Design review of an antibody Fv against a Paenibacillus exosporium leader peptide

The surface this antibody covered was made of several strands and the short loops beside them, with small residues and exposed backbone lying near hydrophobic and polar side chains. The target was the exosporium leader peptide of an unclassified Paenibacillus, possibly a single domain of it. All structures and outcomes here were predicted computationally, and none was tested by experiment.

Target sequence: MAFNPDGNSFISYPISQGPGVSKGYYSSQIPGLTALVLVENDSADITLTVQVLTYFGDNFSFEVLPGSTYSFNINSIQLIGILSSSGTGIATGTLALFPSFGFPLFSNSRTVQG

Starting Fv: VH: DVQLQESGPSLVKPSQTLSLTCSVTGDSITSGPWSWIRKFPGNRLEYMGYVDAIGDTYYNPSLKSRISITRDTSKNQYYLDLNSVTTEDTATYYCANITKGYWGQGTLVTVSA VL: DIVLTQSPATLSVTPGNSVSLSCRASQSVLKILHWYQQKSHESPRLLIKYASERASGIPSRFSGSGSGTDFTLSINSVETEDFGMYFCQQNLAESYTFGGGTKLEIK

Modelled complex:
Amino acid sequence: MAFNPDGNSFISYPISQGPGVSKGYYSSQIPGLTALVLVENDSADITLTVQVLTYFGDNFSFEVLPGSTYSFNINSIQLIGILSSSGTGIATGTLALFPSFGFPLFSNSRTVQG
Amino acid sequence: DVQLQESGPSLVKPSQTLSLTCSVTGDSITSGPWSWIRKFPGNRLEYMGYVDAIGDTYYNPSLKSRISITRDTSKNQYYLDLNSVTTEDTATYYCANITKGYWGQGTLVTVSA
Amino acid sequence: DIVLTQSPATLSVTPGNSVSLSCRASQSVLKILHWYQQKSHESPRLLIKYASERASGIPSRFSGSGSGTDFTLSINSVETEDFGMYFCQQNLAESYTFGGGTKLEIK
């Protein structure tokens, strides 16, 4: 379970996947996790498309270009998958989730909106 | 000039393992995900799973206890093993790279006593 | 997981006329929906990717539209080589599913 009732924790998953696949990284039971979602793309030439399914049928997709970071708030997360574009080598990066039940774990965050 | 060719038995008995080979020419199997897909009588398609460029696999949850997809990069081939088959596994089996649009010609496998 | 329902199951058309094929998803797949053609005794052929982008070498009479749950493949002025099966496919968030198909046949 990714949620920490102390209010000062986050969950971090290393991203590692070949090009051209959609791989799941996080899932939650109803009612789902409400969190700030941060994706750091450390890949050289692979774009990561972050795909989020929610329990209310509102699904989201965000592109994170090579070398970029993107963050956003999502309610009631059911599943987070990451689709890697065509490219060479291995797509790498970090998926971090910051549950929303108090003060944020980071004092500042910067988002590159695609 | 990318070509995919399925090979293996056309008849398998129930409870046995169905084993197929996909031979890829014109592209490296380390270049992207390589999938197995089957078409049942009645034209229903089922995505079975893939092995990707770094050797990671994904399996359709409905098959996860019975399926294995492996590869041999030196032969530029990848493989399907489907254990404990029943007559419901009778289908035309395709190897494919669906993101690039490459498909083999398909091989009919009949599961019959 | 995500169910794709194609309609109609069979569509009869006279060559030269235009048709539309429907694919409906049980939940939003955004624009991550693809269309394939499969003629008799051939392997599937990618026609449209990401709802509306024609694959390389696909004639302009094929077009796709839609997002979310409702998608359409349109064939303007059907040619005799277009008869066969048409499938939609999605791969949103680790889910990989196909629709049941629409058979396009000569009227």

Numbering runs sequentially along each chain. At the start, the heavy chain covered the target from Q17 to K23, along with I90. The light chain lay across target Q51, L53 and N59 to S61, and reached the backbone of S22. Each round made one swap in the parent sequence, meaning the best design up to that point.

Round 1. The first swap was light-chain A to L at position 93, in CDR-L3, where the alanine's backbone hydrogen-bonded to target Q51. Predicted binding was reduced, and the starting sequence remained the parent. The variant could not be placed reliably on the target. Leucine can make the same backbone bond, so its extra bulk was the likelier problem.

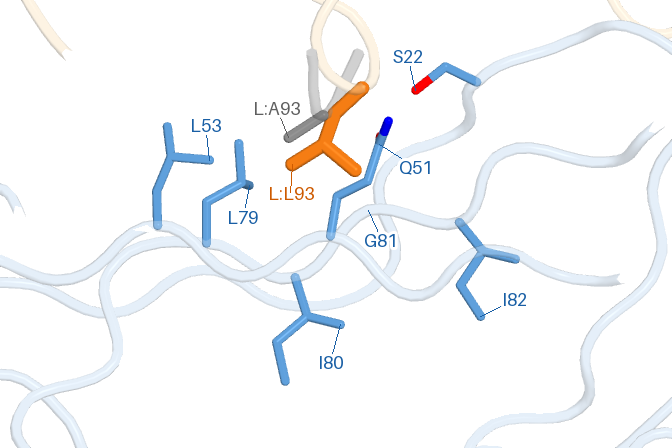
Light-chain A to L at position 93, overlaid on the parent's pose near target S22, Q51 and L79, with the old side chain gray, the new one orange and target residues blue. These views use one predicted model apiece and draw its polar contacts as dashes; the text goes by what most predictions agree on, which may be fewer bonds.

Round 2. Next door, light-chain E to S at position 94 replaced a glutamate that only grazed target S22, K23 and G24. This design was superior by the score and became the parent sequence. The serine formed a backbone-to-backbone hydrogen bond with S22 and also bonded to the backbone of G24. Light-chain Q27 gained a hydrogen bond to target Q78, and light-chain A93 met target L79. A short, uncharged residue probably let the loop settle against the target's strand.

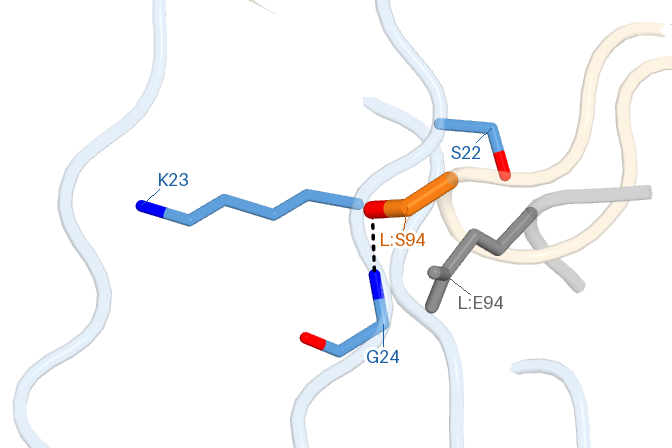
Light-chain E to S at position 94, beside target S22, K23 and G24.

Round 3. Heavy-chain Y to D at position 50 altered a CDR-H2 residue whose ring rested against target V21. The swap was computed to be highly unfavorable and was dropped. No dependable binding pose emerged. Aspartate probably failed to cover the valine and put a charge next to a nonpolar surface.

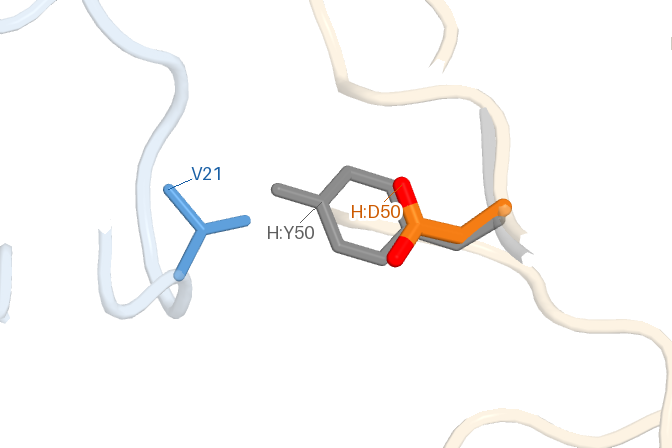
Heavy-chain Y to D at position 50, overlaid on the parent's pose near target V21.

Round 4. In CDR-L1, light-chain S to L at position 28 replaced a serine hydrogen-bonded to target N59. The change was expected to hurt, so the parent stood. Leucine still touched N59 but had no hydroxyl to bond with it. Light-chain S94 gained a bond to the backbone of target S22, while light-chain L30 lost target L53 and light-chain Y50 lost target L83. The asparagine seemed better served by a small polar partner.

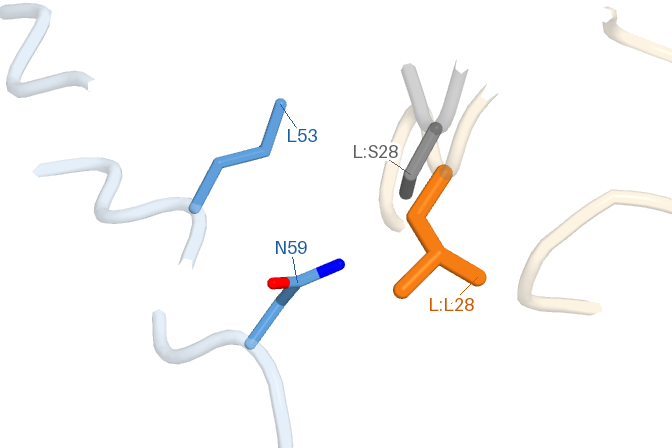
Light-chain S to L at position 28, with target L53 and N59.

Round 5. Light-chain Y to D at position 96 changed a CDR-L3 tyrosine that hydrogen-bonded to the backbone of target S22. Predicted binding was sharply reduced, and the tyrosine stayed. The model found no convincing placement for the variant. Aspartate is probably too short to make the same bond, and losing the ring may also have unsettled the loop.

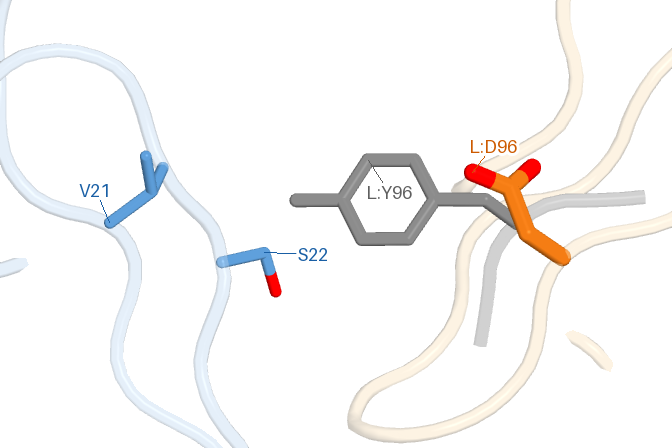
Light-chain Y to D at position 96, overlaid on the parent's pose near target V21 and S22.

Round 6. Light-chain S to G at position 94 removed the side chain of the residue bonded to the backbone of target S22 and G24. Predicted binding was essentially unchanged, and serine was retained. Glycine kept the backbone pairing with S22 and bonded further to that residue, but lost G24. Heavy-chain D56 gained a salt bridge to target K23, and the backbone of light-chain A93 bonded to target Q51. The tie suggested that small size and backbone pairing mattered more here than the hydroxyl.

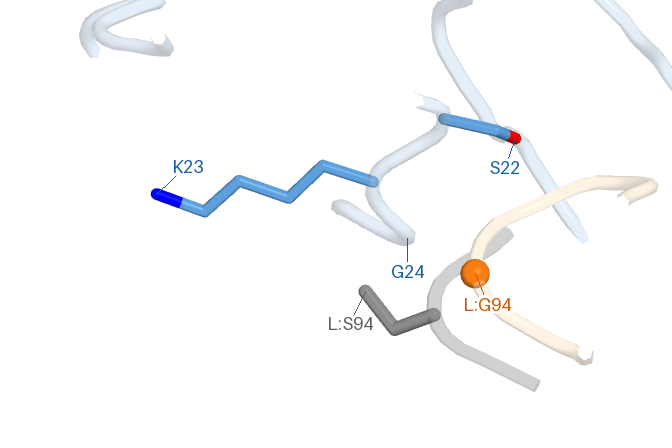
Light-chain S to G at position 94, beside target S22, K23 and G24.

Round 7. Light-chain L to F at position 30 enlarged a CDR-L1 side chain lying against target Q51, L53 and N59. The swap was computed to be favorable and was carried forward. Phenylalanine held those contacts and extended to V52, F60 and S61, although heavy-chain I54 lost touch with target Q17. A broad, flat ring was probably better able than leucine to span these neighboring strands.

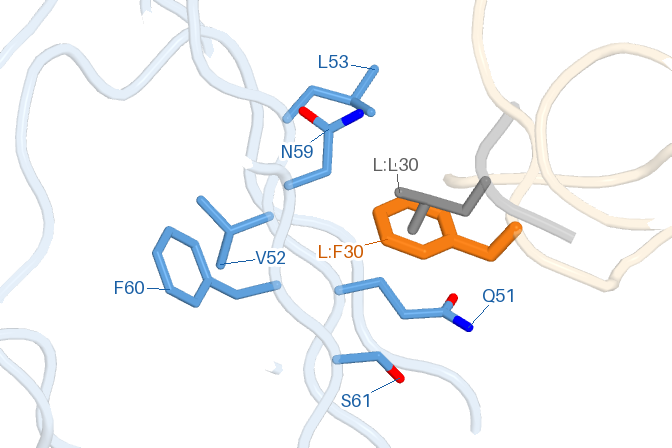
Light-chain L to F at position 30, with target Q51 to L53 and N59 to S61.

Round 8. Heavy-chain G to L at position 32 added a side chain to a CDR-H1 position that had no consistent contact with the target. The result was inferior by the score and was set aside. Leucine merely brushed target P19 and G20, while heavy-chain I54 regained target Q17. These contacts did not explain the decline, though the loop may have needed glycine's flexibility.

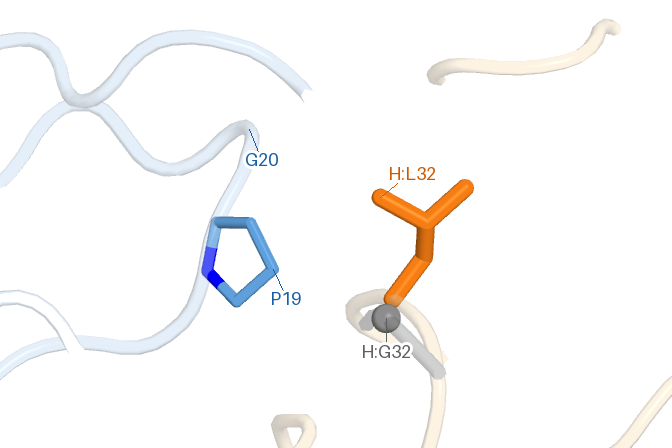
Heavy-chain G to L at position 32, near target P19 and G20.

Round 9. Light-chain A to L at position 93 was tried on the current parent, where the alanine touched target L79 and its backbone bonded to target S22. It was expected to hurt badly and was not adopted. The predicted placement was unreliable. With alanine already against L79, there may have been little room for a longer side chain.

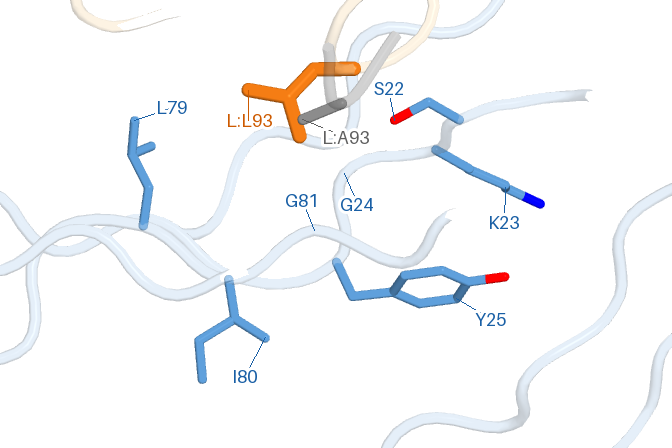
Light-chain A to L at position 93, near target S22 to Y25 and L79 to G81.

Round 10. Light-chain S to Y at position 94 put an aromatic ring in place of the serine bonded to target S22 and G24. By the score it was far inferior, and the parent was kept. Tyrosine lay against G24 and bonded to its backbone, but the pairing with S22 disappeared. Light-chain A93 also lost target L79, while heavy-chain I54 regained target Q17. The ring probably held the loop off the strand, consistent with serine and glycine faring better than glutamate.

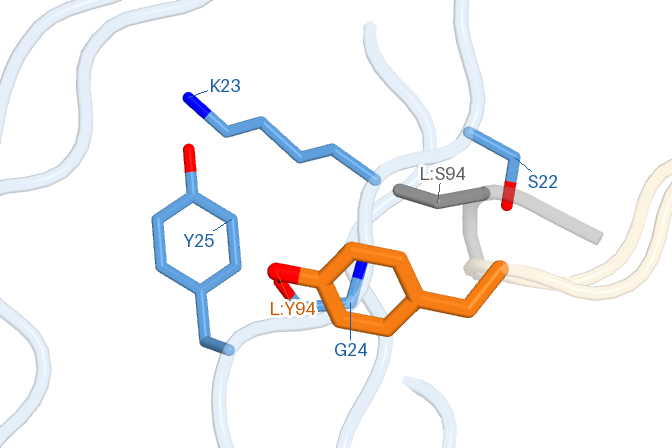
Light-chain S to Y at position 94, with target S22 to Y25.

Round 11. Heavy-chain D to A at position 52 trimmed a CDR-H2 aspartate that made only marginal contact with target G18 in this parent. Predicted binding was greatly reduced, so aspartate stayed. The variant had no well-defined pose. So light a contact hardly explained the loss, but the aspartate had bonded to the G18 backbone in the starting design and may also have braced its own loop.

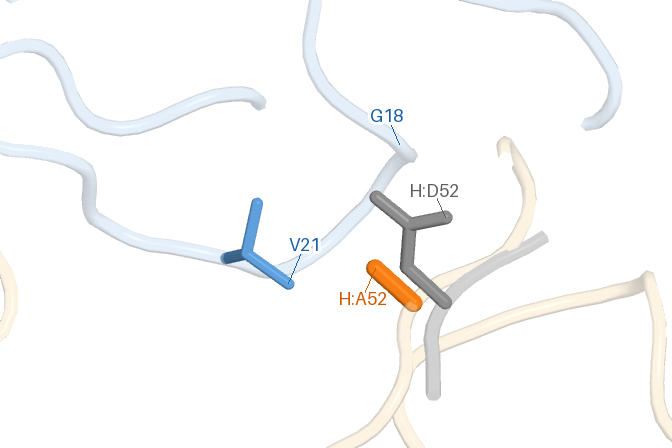
Heavy-chain D to A at position 52, near target G18 and V21.

Round 12. Heavy-chain D to K at position 52 reversed the charge at the same site beside target G18. This swap was computed to be strongly unfavorable and was discarded. Again, no trustworthy pose was found. Repulsion from target K23 was possible, but neutral alanine had also fared badly, so loss of the short carboxylate side chain was the simpler inference.

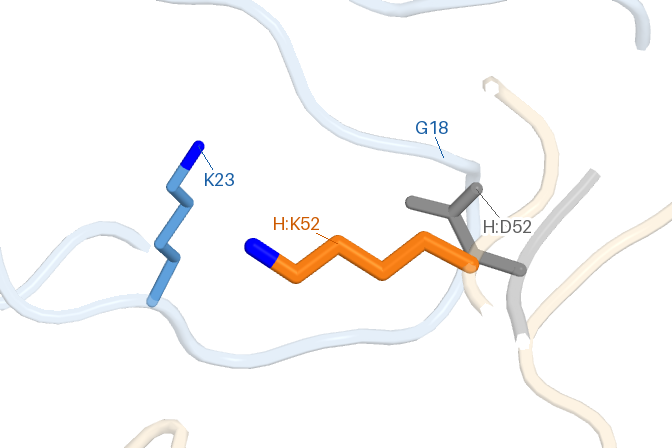
Heavy-chain D to K at position 52, overlaid on the parent's pose near target G18 and K23.

Round 13. Light-chain N to R at position 91 replaced a CDR-L3 asparagine that just reached target S22. The change was expected to hurt considerably, and the parent was left as it was. The model could not settle on a placement. A long, charged side chain may have crowded the loop where it approached the strand, though there were no reliable contacts to confirm this.

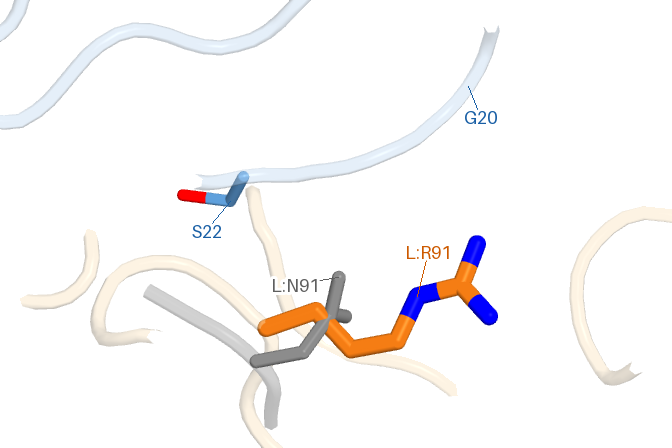
Light-chain N to R at position 91, near target G20 and S22.

Round 14. Light-chain L to F at position 92 enlarged a CDR-L3 residue that leaned against target Q51. Predicted binding was improved, and this became the parent sequence. The ring covered L53, L79 and G81 as well as Q51, and heavy-chain I54 regained target Q17. Light-chain Q27 lost its bond to target Q78, and light-chain A93 lost target L79. Phenylalanine probably suited the space that G81, having no side chain, left beside the target's leucines.

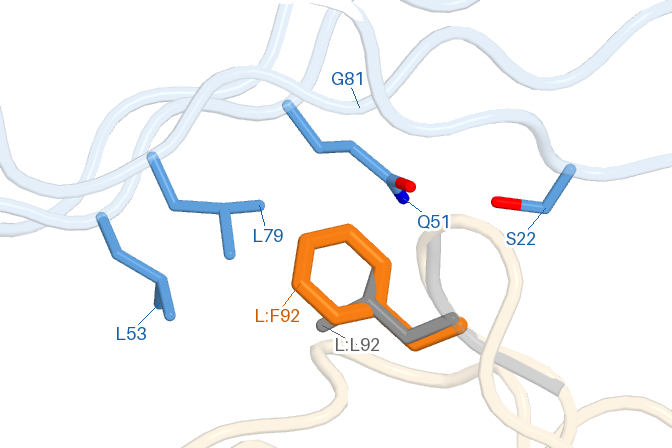
Light-chain L to F at position 92, with target Q51, L53, L79 and G81.

Round 15. Light-chain A to L at position 93 was now tested next to F92, with the alanine's backbone bonded to target S22. The variant was inferior by the score and was not kept. Leucine preserved that bond and reached target L79 and G81. However, light-chain F92 lost L79, light-chain F30 lost target V52, and light-chain S94 lost its bond to target G24. The leucine appeared to gain contacts at its neighbors' expense, which fitted the crowding suspected earlier.

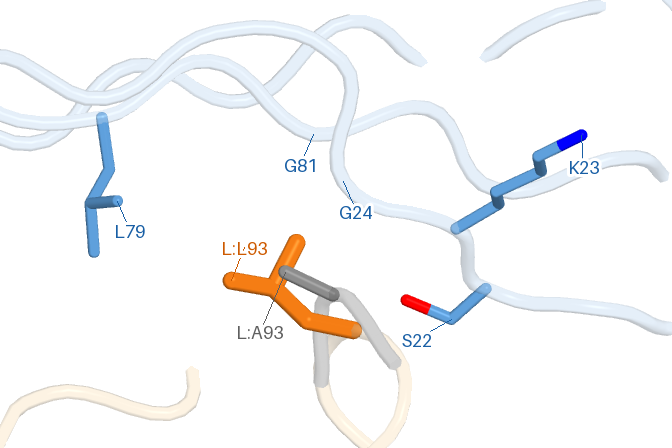
Light-chain A to L at position 93, with target S22 to G24, L79 and G81.

Round 16. Light-chain F to I at position 30 replaced the ring spanning target Q51, V52, L53, N59 and S61. Predicted binding fell steeply, and phenylalanine was retained. Isoleucine reached only Q51 and L53, though light-chain I32 picked up Q51. As with leucine earlier, hydrophobicity alone seemed insufficient without the ring's breadth.

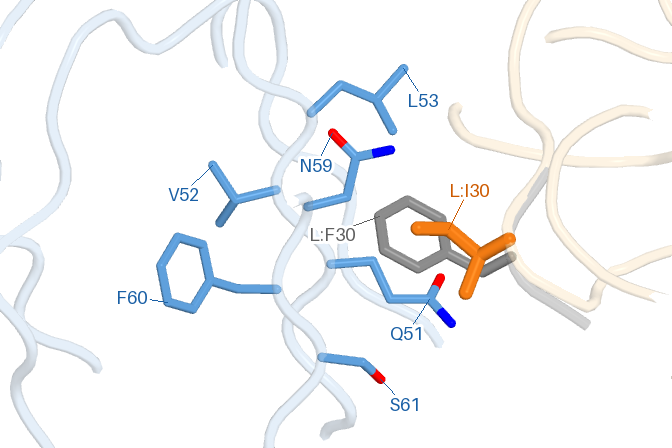
Light-chain F to I at position 30, with target Q51 to L53 and N59 to S61.

Round 17. Heavy-chain I to L at position 54 reshaped a CDR-H2 side chain in contact with target Q17, G18 and I90. The swap was computed to be about neutral, so the parent stood. Leucine kept Q17 and I90 and exchanged G18 for S16. Light-chain Y50 gained target L83, while heavy-chain A53 lost target P19. This site apparently accepted either branching pattern in a nonpolar side chain of this size.

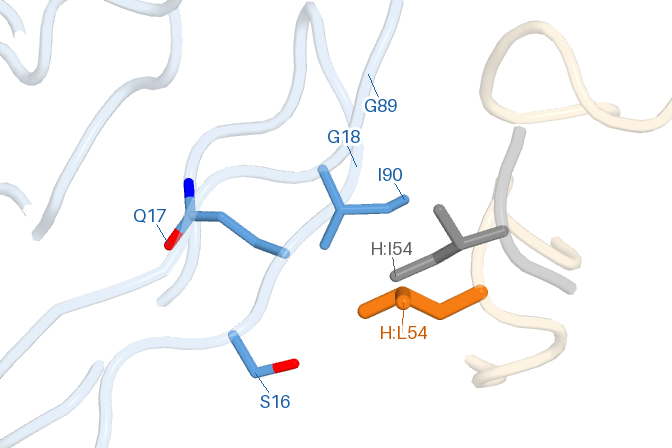
Heavy-chain I to L at position 54, with target S16, Q17, G18 and I90.

Round 18. Heavy-chain T to H at position 99 changed a CDR-H3 threonine that skimmed target G20. The two designs were roughly level by the score, and threonine stayed. Histidine also only skimmed G20, suggesting that this position contributed little directly. Heavy-chain A53 lost target P19 and heavy-chain I54 lost target Q17 and G18, with no evident cost.

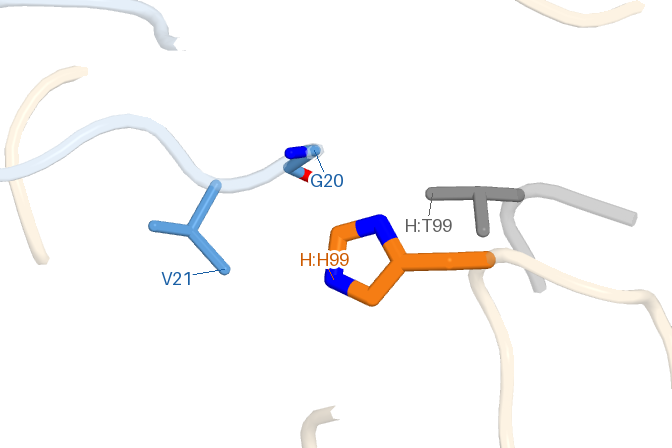
Heavy-chain T to H at position 99, near target G20 and V21.

The best design was the one from round 14, carrying light-chain E to S at position 94, L to F at position 30 and L to F at position 92. It was far superior to the start by the score, and its interface was predicted with confidence.

Final Fv: VH: DVQLQESGPSLVKPSQTLSLTCSVTGDSITSGPWSWIRKFPGNRLEYMGYVDAIGDTYYNPSLKSRISITRDTSKNQYYLDLNSVTTEDTATYYCANITKGYWGQGTLVTVSA VL: DIVLTQSPATLSVTPGNSVSLSCRASQSVFKILHWYQQKSHESPRLLIKYASERASGIPSRFSGSGSGTDFTLSINSVETEDFGMYFCQQNFASSYTFGGGTKLEIK

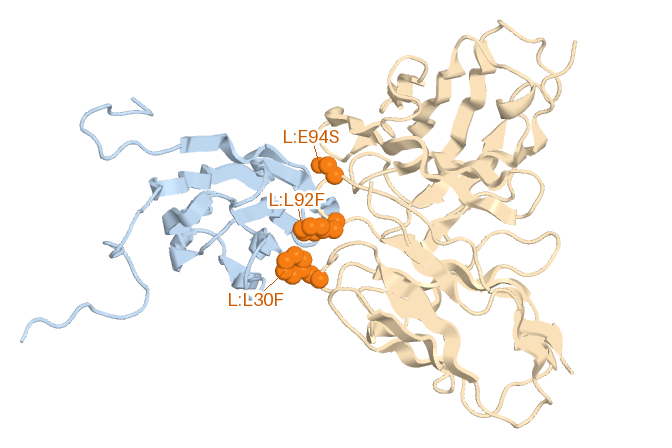
The final complex, with the target pale blue, the binder pale orange and the side chains that differ from the start shown as orange spheres.

On this target, the predictions favored broad aromatic side chains over the strand surface and small residues against the exposed backbone. Phenylalanine was preferred at light-chain 30, spanning target Q51 to L53, N59 and S61, and at light-chain 92, covering target Q51, L53, L79 and G81. Alanine at light-chain 93 and serine or glycine at light-chain 94 allowed backbone hydrogen bonds with target S22.

On the heavy chain, the predictions favored aspartate at position 52, which bonded to the backbone of target G18 in the final design, and isoleucine or leucine at position 54, against target Q17 and I90. Heavy-chain P33 and A53 covered target V21 and P19 but were never varied. Heavy-chain Y50 and light-chain Y96 were not among the main final contacts, yet replacing either with aspartate was computed to be very costly.

The predictions also argued against bulk at light-chain 93 and 94, aliphatic residues in place of either phenylalanine, arginine at light-chain 91, and leucine in place of light-chain S28 or heavy-chain G32. Larger side chains were expected to help only where they covered more of the target while leaving the backbone pairing with S22 and G24 intact.